# Fitting a nanobody to a SnoaL-like domain-containing protein

The starting design was a 120-residue nanobody (VHH) set against a mostly helical surface near the N-terminus of its target, a SnoaL-like domain-containing protein. All structures and binding effects described here were computed, and none was measured.

Target sequence: MTANENIAHAWITAFNSRELEQLLDLYADDAQHYSPKLKDRQPETQGLIKGRNALREWWRGAYDRLPSLQYVLDTVTANADRVFIEYTRRVDGEPDMLVAEVYDIKDGKIVFSRVYHG

Starting nanobody: QLQLQESGPGLVKPSETLSLTCTVSGGSITSSLYLWSWIRQPPGKGLEWIGHILGGGYTDYNPSLKNRVTISVDTSKNQFSLKLSSVTAADTAVYYCARLGLVSLEIESRGQGTLVTVSS

Folding the sequences together gives this model.
Amino acid sequence: MTANENIAHAWITAFNSRELEQLLDLYADDAQHYSPKLKDRQPETQGLIKGRNALREWWRGAYDRLPSLQYVLDTVTANADRVFIEYTRRVDGEPDMLVAEVYDIKDGKIVFSRVYHG
Amino acid sequence: QLQLQESGPGLVKPSETLSLTCTVSGGSITSSLYLWSWIRQPPGKGLEWIGHILGGGYTDYNPSLKNRVTISVDTSKNQFSLKLSSVTAADTAVYYCARLGLVSLEIESRGQGTLVTVSS
Repeated sequence: MTANENIAHAWITAFNSRELEQLLDLYADDAQHYSPKLKDRQPETQGLIKGRNALREWWRGAYDRLPSLQYVLDTVTANADRVFIEYTRRVDGEPDMLVAEVYDIKDGKIVFSRVYHG
Repeated sequence: QLQLQESGPGLVKPSETLSLTCTVSGGSITSSLYLWSWIRQPPGKGLEWIGHILGGGYTDYNPSLKNRVTISVDTSKNQFSLKLSSVTAADTAVYYCARLGLVSLEIESRGQGTLVTVSS
């Protein structure tokens, strides 16, 4: 298994365990993140944020709002520069949501992650 | 001061299952930032990666051994284990448990090793 595939598994594990600093350690300091949920909640961003501090605030807020939030990993596809994962978003009281997420990898760090909802 | 220590029988009969446990102290096996790994060195040969497990339970195995290997964790004991089924004399080796870096894939720490002999 490649280092990039390991990053995907570490990402899901850290996210689900609420290990926020471990999650952020997978990212470059100035990494970007796109999410449709971010676009909905903070339209002025157009769904795009940059930097580990912005990522920290975004995910901390999600954990506070959604204490039951869990991602159930389905598949990982990776090459040297990019990881594509499919997972199910589960929140108590909400329908399951199919999600794809793409990570651009540089020097062993995520430099850009993009979320797509099914 | 992370420490890893292998334990288990040093002698296994052909066709039986080799079973080893790694006890980890000075660190948690539930960390998602490391690969908790088994490697071996047959007599007179180089190191061979057997497989690893992440703290969340995800495993990956050497394709040449995949059908005979199971790696598991016991988080309550801070241990991870190796089972290698259907052993032959070719499985005689010094077995090490190790912590590998998630990205570097390099050995960051390992145990002293334990010799397991498969004797017919």

Numbering runs sequentially along each chain and follows no antibody scheme.

All three binding loops took part. In CDR1, Ser32 lay against target Thr13 and hydrogen-bonded to target Gln22 through both backbone and side chain, while Leu33 met target Gln22 and Leu35 met target Asn6. In CDR2, Leu54 covered target His9 and Ala10, Tyr58 rested against target Met1 and His9, and Asp60 hydrogen-bonded to the backbone of that methionine. In CDR3, Leu102 contacted target Asn6 and Ala10, and Val103 contacted target Ile7.

Each trial made one nanobody mutation in the baseline, meaning the best design up to that point.

## 1. S31Q

Ser31 in CDR1, which only grazed target Gln22, became the longer glutamine. The variant ranked worse than the starting design and was dropped. The model could not place it reliably on the target, so no contacts explain the loss, though a flexible side chain may cost more to hold still.

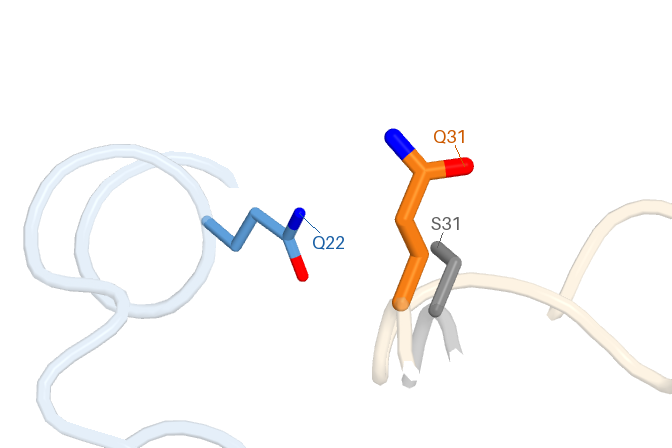
Close-up of S31Q near target Gln22, with the old side chain gray, the new one orange and the target blue. Each close-up shows one of several predicted models, with close polar atoms joined by dashes; the text follows the consensus of the predictions, so the two can differ.

## 2. L105D

Leu105 in CDR3, in marginal contact with target Asn6, was changed to aspartate. This came out behind in the prediction, and leucine stayed. No dependable structure emerged. One possibility is that a charged group was partly shielded from water without gaining a partner.

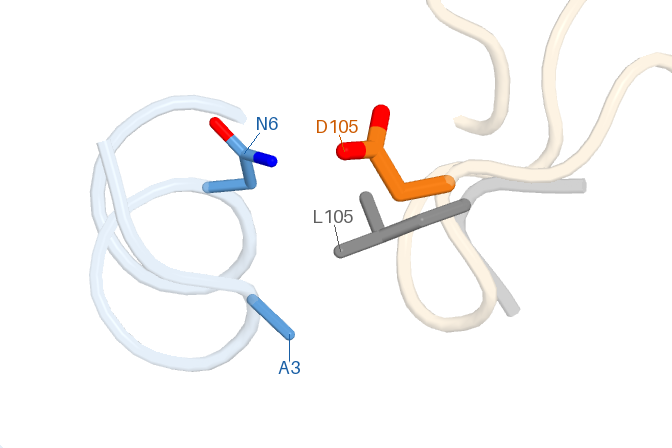
L105D is shown with target Ala3 and Asn6.

## 3. Y58L

Leucine replaced Tyr58, the CDR2 residue lying against target Met1 and His9. Predicted affinity was lower, so the baseline held. The variant's placement was uncertain, but leucine keeps hydrophobic character while losing the flat ring, which suggests that the ring mattered beside the target histidine.

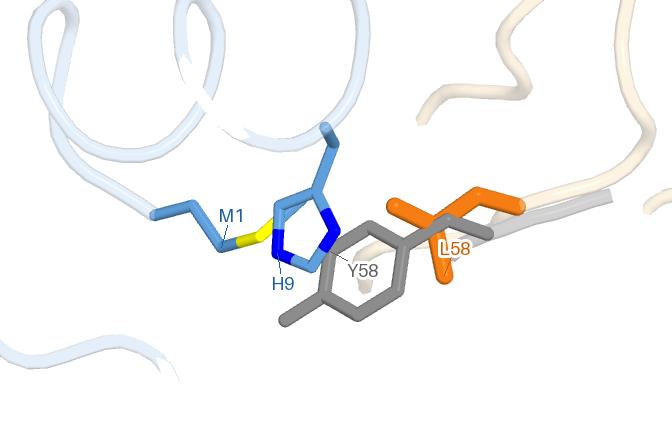
Y58L is shown beside target Met1 and His9.

## 4. Y58N

The same tyrosine, with its contacts to target Met1 and His9, was next exchanged for asparagine. By the model, this variant was far less likely to bind, and it was discarded. It too lacked a trustworthy pose. A small polar amide offers neither a ring nor leucine's nonpolar surface, which may account for the steeper fall.

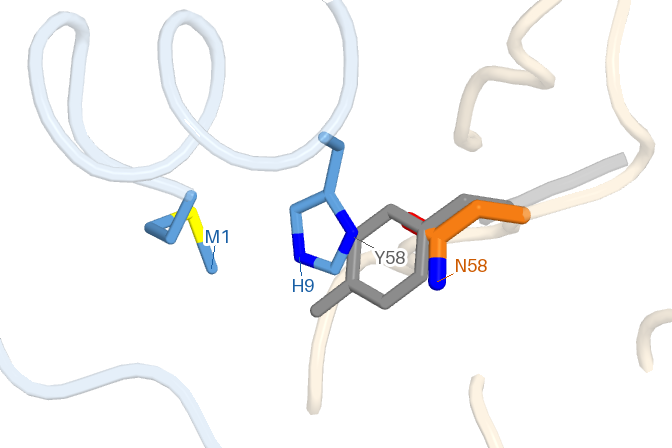
Y58N is shown with target Met1 and His9.

## 5. S31H

Ser31, at the fringe of target Gln22, was changed to histidine. The variant ranked better and became the baseline. His31 settled against Gln22, and its neighbors gained contacts too: Ser32 with target Ala14, and Leu33 with target Leu26. The compact, rigid ring probably helped seat CDR1 in a way that flexible glutamine could not.

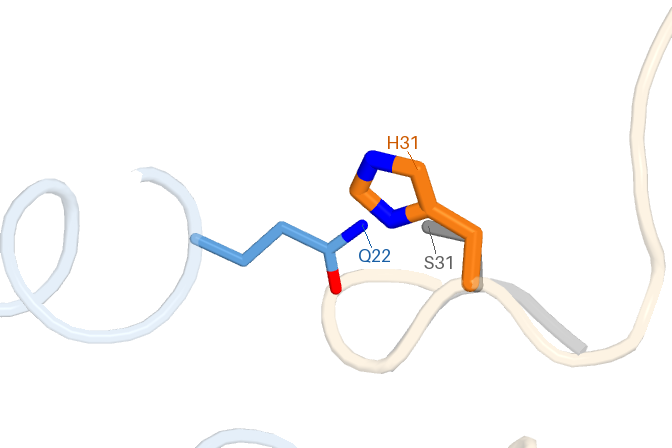
S31H is shown next to target Gln22.

## 6. V103W

In the His31 baseline, Val103 of CDR3 touched target Ile7 and Gly108. Replacing it with tryptophan was expected to hurt, and the mutation was not kept. Trp103 still reached Gly108 but lost Ile7. Target Asn6 also lost a backbone hydrogen bond from nanobody Leu102, while gaining a bond with nanobody His52. The large indole apparently disturbed the close fit of CDR3.

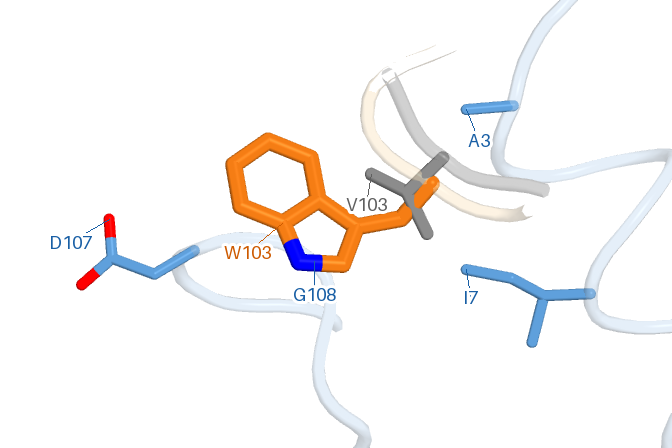
V103W is shown among target Ala3, Ile7, Asp107 and Gly108.

## 7. S32M

Methionine replaced Ser32 of CDR1, which sat against target Thr13 and Ala14 and hydrogen-bonded to target Gln22. Predicted affinity was far lower, and serine was retained. The model found no convincing arrangement for the complex. Methionine lacks serine's hydroxyl and is much longer, so both a lost hydrogen bond and crowding are plausible causes.

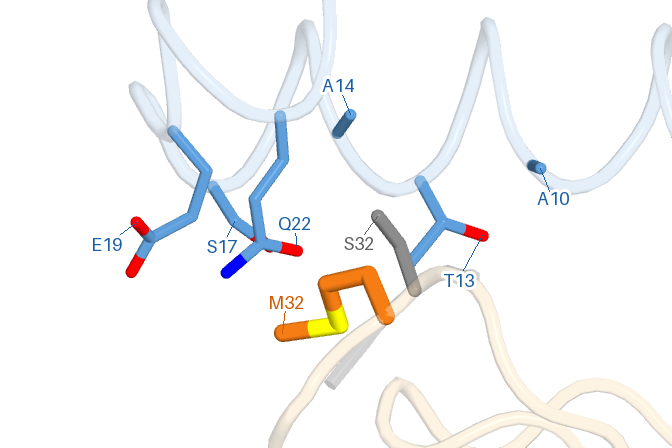
S32M is shown with nearby target residues, including Thr13, Ala14 and Gln22.

## 8. H31Y

His31, resting against target Gln22, was exchanged for tyrosine. The variant came out far behind in the prediction, so histidine remained. Its binding geometry was unresolved, but an aromatic ring alone was evidently not enough here. Histidine's smaller size or its ring nitrogens may have suited the site better.

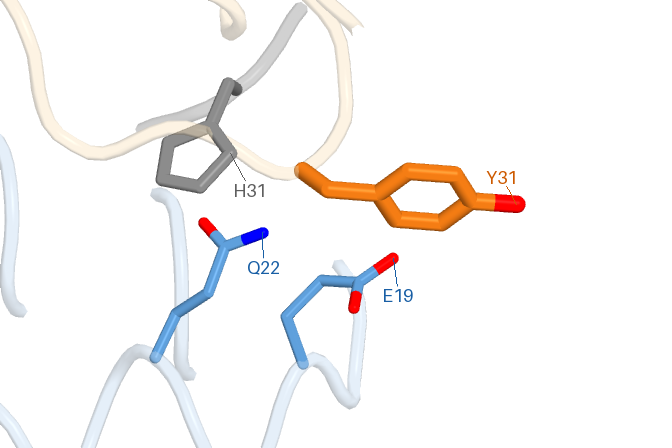
H31Y is shown with target Glu19 and Gln22.

## 9. Y58W

Tyr58, which in this baseline leaned on target His9, became tryptophan. The two designs ranked about the same, and tyrosine stayed. Trp58 kept the contact with His9 and added a hydrogen bond to it, with no clear net benefit. Taken with the leucine and asparagine results, this suggests that a broad aromatic face was the main requirement.

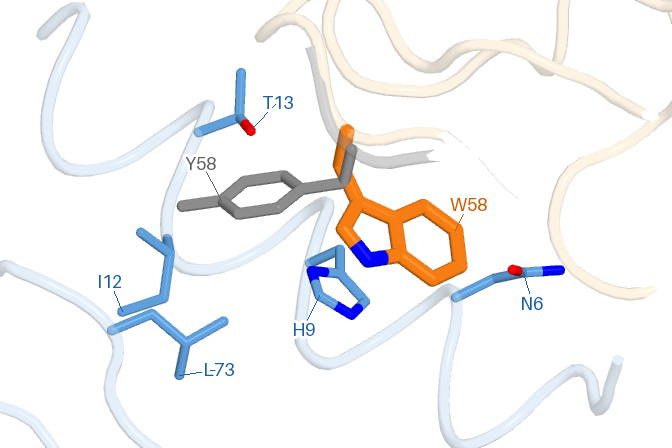
Y58W is shown with target residues including Asn6, His9 and Thr13.

## 10. L54F

Leu54 in CDR2, covering target His9 and Ala10, was enlarged to phenylalanine. The mutation was expected to hurt badly and was left out. With no reliable model of the complex, the reason is uncertain, but the rigid ring may not have fitted so close to the helix.

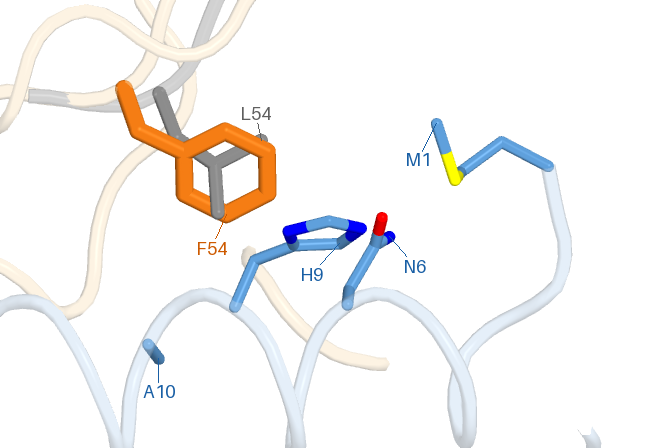
L54F is shown with target Met1, Asn6, His9 and Ala10.

## 11. V103T

Val103, against target Ile7 and Gly108, became threonine, which swaps a methyl group for a hydroxyl. This came out ahead in the prediction and joined His31 in the baseline. Thr103 touched the same target residues, so the contacts do not explain the gain. Unlike tryptophan, threonine preserves valine's shape, and its polarity may suit a partly exposed spot.

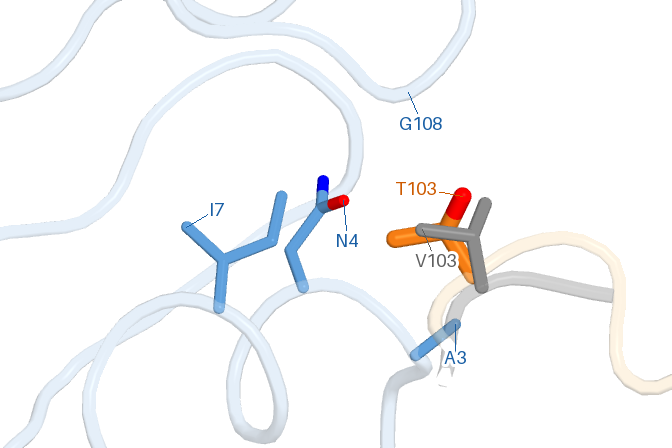
V103T is shown with target Ala3, Asn4, Ile7 and Gly108.

## 12. S32L

Leucine replaced Ser32, which still met target Thr13 and Ala14 and bonded to target Gln22. The variant ranked worse and was set aside. Leu32 kept the packing and the backbone hydrogen bond, and even reached target Glu19. However, the side-chain bond to Gln22 disappeared, and nanobody Leu102 lost contact with target Ile7. As with methionine, extra nonpolar bulk seemed a poor trade for a small hydroxyl.

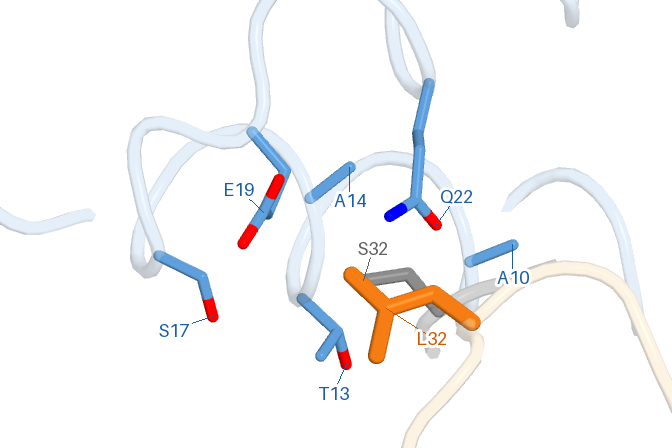
S32L is shown with target residues including Thr13, Ala14, Glu19 and Gln22.

## 13. H52Y

His52 in CDR2, which just brushed target Asn6, was changed to tyrosine. Predicted affinity was essentially unchanged, and the baseline kept histidine. Tyr52 lay against Asn6 and hydrogen-bonded to it, while nanobody Thr103 lost its contact with target Gly108. The gain and loss may have cancelled.

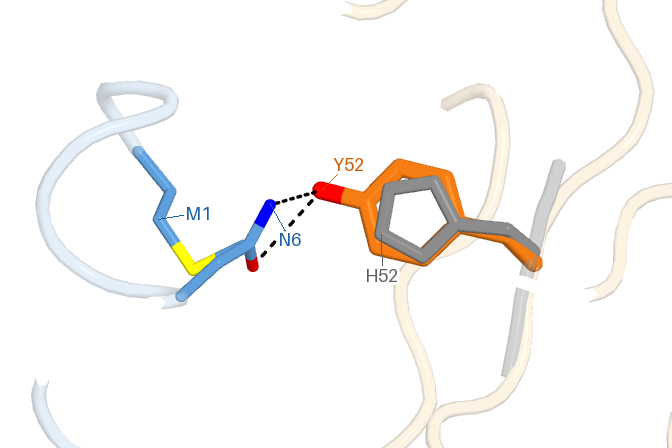
H52Y is shown beside target Met1 and Asn6.

## 14. G56T

Gly56 in CDR2, only lightly in touch with target Thr13, became threonine. By the model, the variant was far less likely to bind, so glycine stayed. Thr56 found no consistent partner on the target. Nanobody Tyr58 and Asp60 regained their interactions with target Met1, but Leu102 lost target Ile7. Glycine allows backbone angles that threonine resists, so the mutation may have strained the loop and shifted the nanobody.

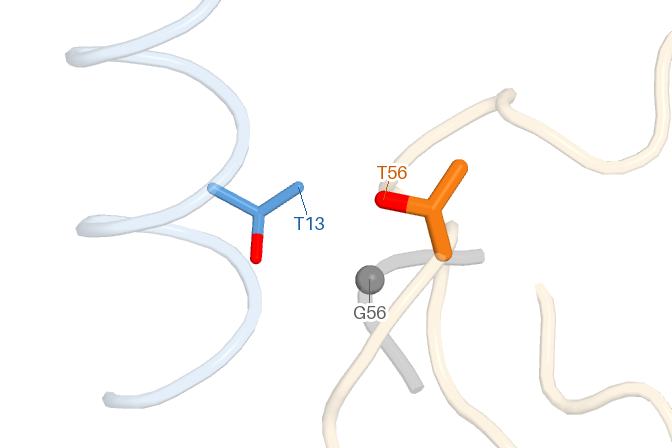
G56T is shown near target Thr13.

## 15. L33F

Phenylalanine replaced Leu33 of CDR1, which nestled against target Gln22 and Leu26. The design ranked far worse and was not carried forward. The model gave no firm placement for it. A wider, stiffer side chain may have crowded the target and unsettled the neighboring Ser32 hydrogen bonds.

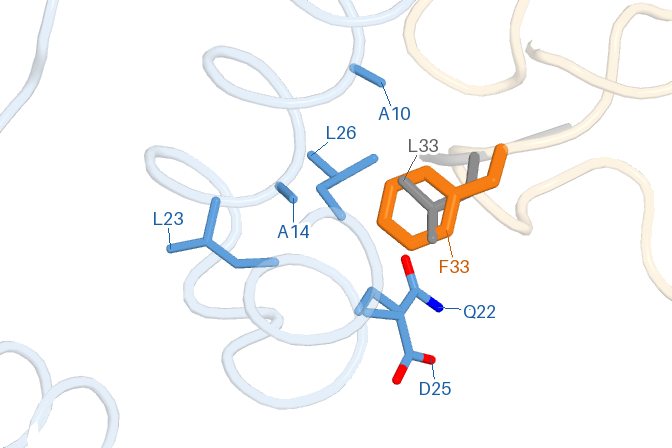
L33F is shown with target residues including Gln22, Asp25 and Leu26.

## 16. L35N

Leu35 in CDR1, lying against target Asn6, became the polar asparagine. This came out far ahead in the prediction and became the baseline. Asn35 itself only skimmed Asn6, but contacts changed around it. Nanobody Leu54 moved from target His9 and Ala10 onto Asn6, and Leu33 gained target Asp25. Meanwhile, Thr103 lost target Gly108, and nanobody Asp60 came close to the like-charged target Glu5. Removing leucine may have let the surfaces settle together better, although these mixed changes do not fully explain so large a gain.

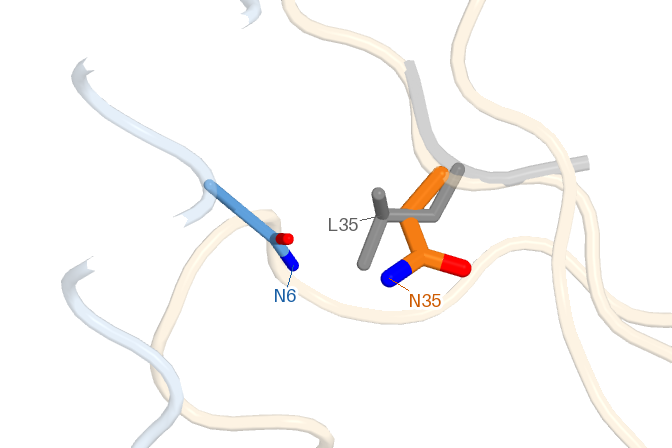
L35N is shown with target Asn6.

## The final design

The best design carried S31H, L35N and V103T. It ranked far better than the start, and its interface was predicted with confidence.

Final nanobody: QLQLQESGPGLVKPSETLSLTCTVSGGSITHSLYNWSWIRQPPGKGLEWIGHILGGGYTDYNPSLKNRVTISVDTSKNQFSLKLSSVTAADTAVYYCARLGLTSLEIESRGQGTLVTVSS

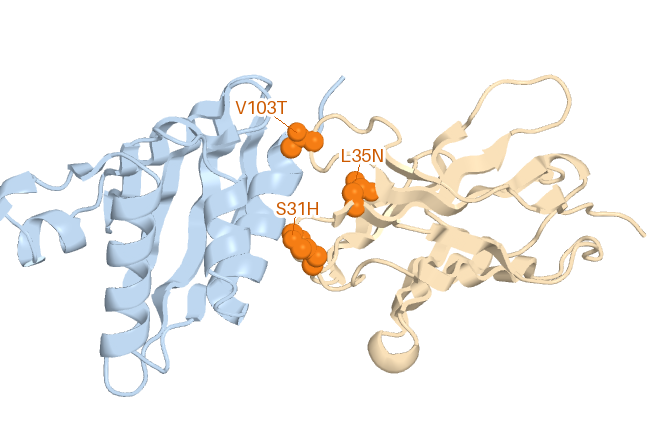
The whole final complex is shown with the target pale blue, the nanobody pale orange and the side chains that differ from the start as orange spheres.

## What this target wants from a binder

The predictions favor a binder that holds target Gln22 with CDR1 and the start of the N-terminal helix with CDR3. In CDR1, that means a compact histidine at 31, a small hydrogen-bonding serine at 32, and leucine at 33 against target Gln22, Asp25 and Leu26. At 35, beside target Asn6, they prefer asparagine to leucine.

In CDR3, the favored arrangement has Leu102 covering target Asn6, Ile7 and Ala10, with a backbone hydrogen bond to Asn6. A small, branched threonine at 103 meets target Ala3, Asn4 and Ile7 and bonds backbone to backbone with Ala3, which nanobody Leu105 also touches. In CDR2, the predictions favor leucine at 54, glycine at 56, and tyrosine or tryptophan at 58 facing target His9.

They disfavor glutamine or tyrosine at 31, long nonpolar side chains at 32, bulky rings at 33, 54 and 103, threonine at 56, loss of the ring at 58, and aspartate at 105. An added hydrogen bond at 52 or 58 brought no clear advantage, so on this surface the predictions appear to reward the fit of whole loops more than any extra contact.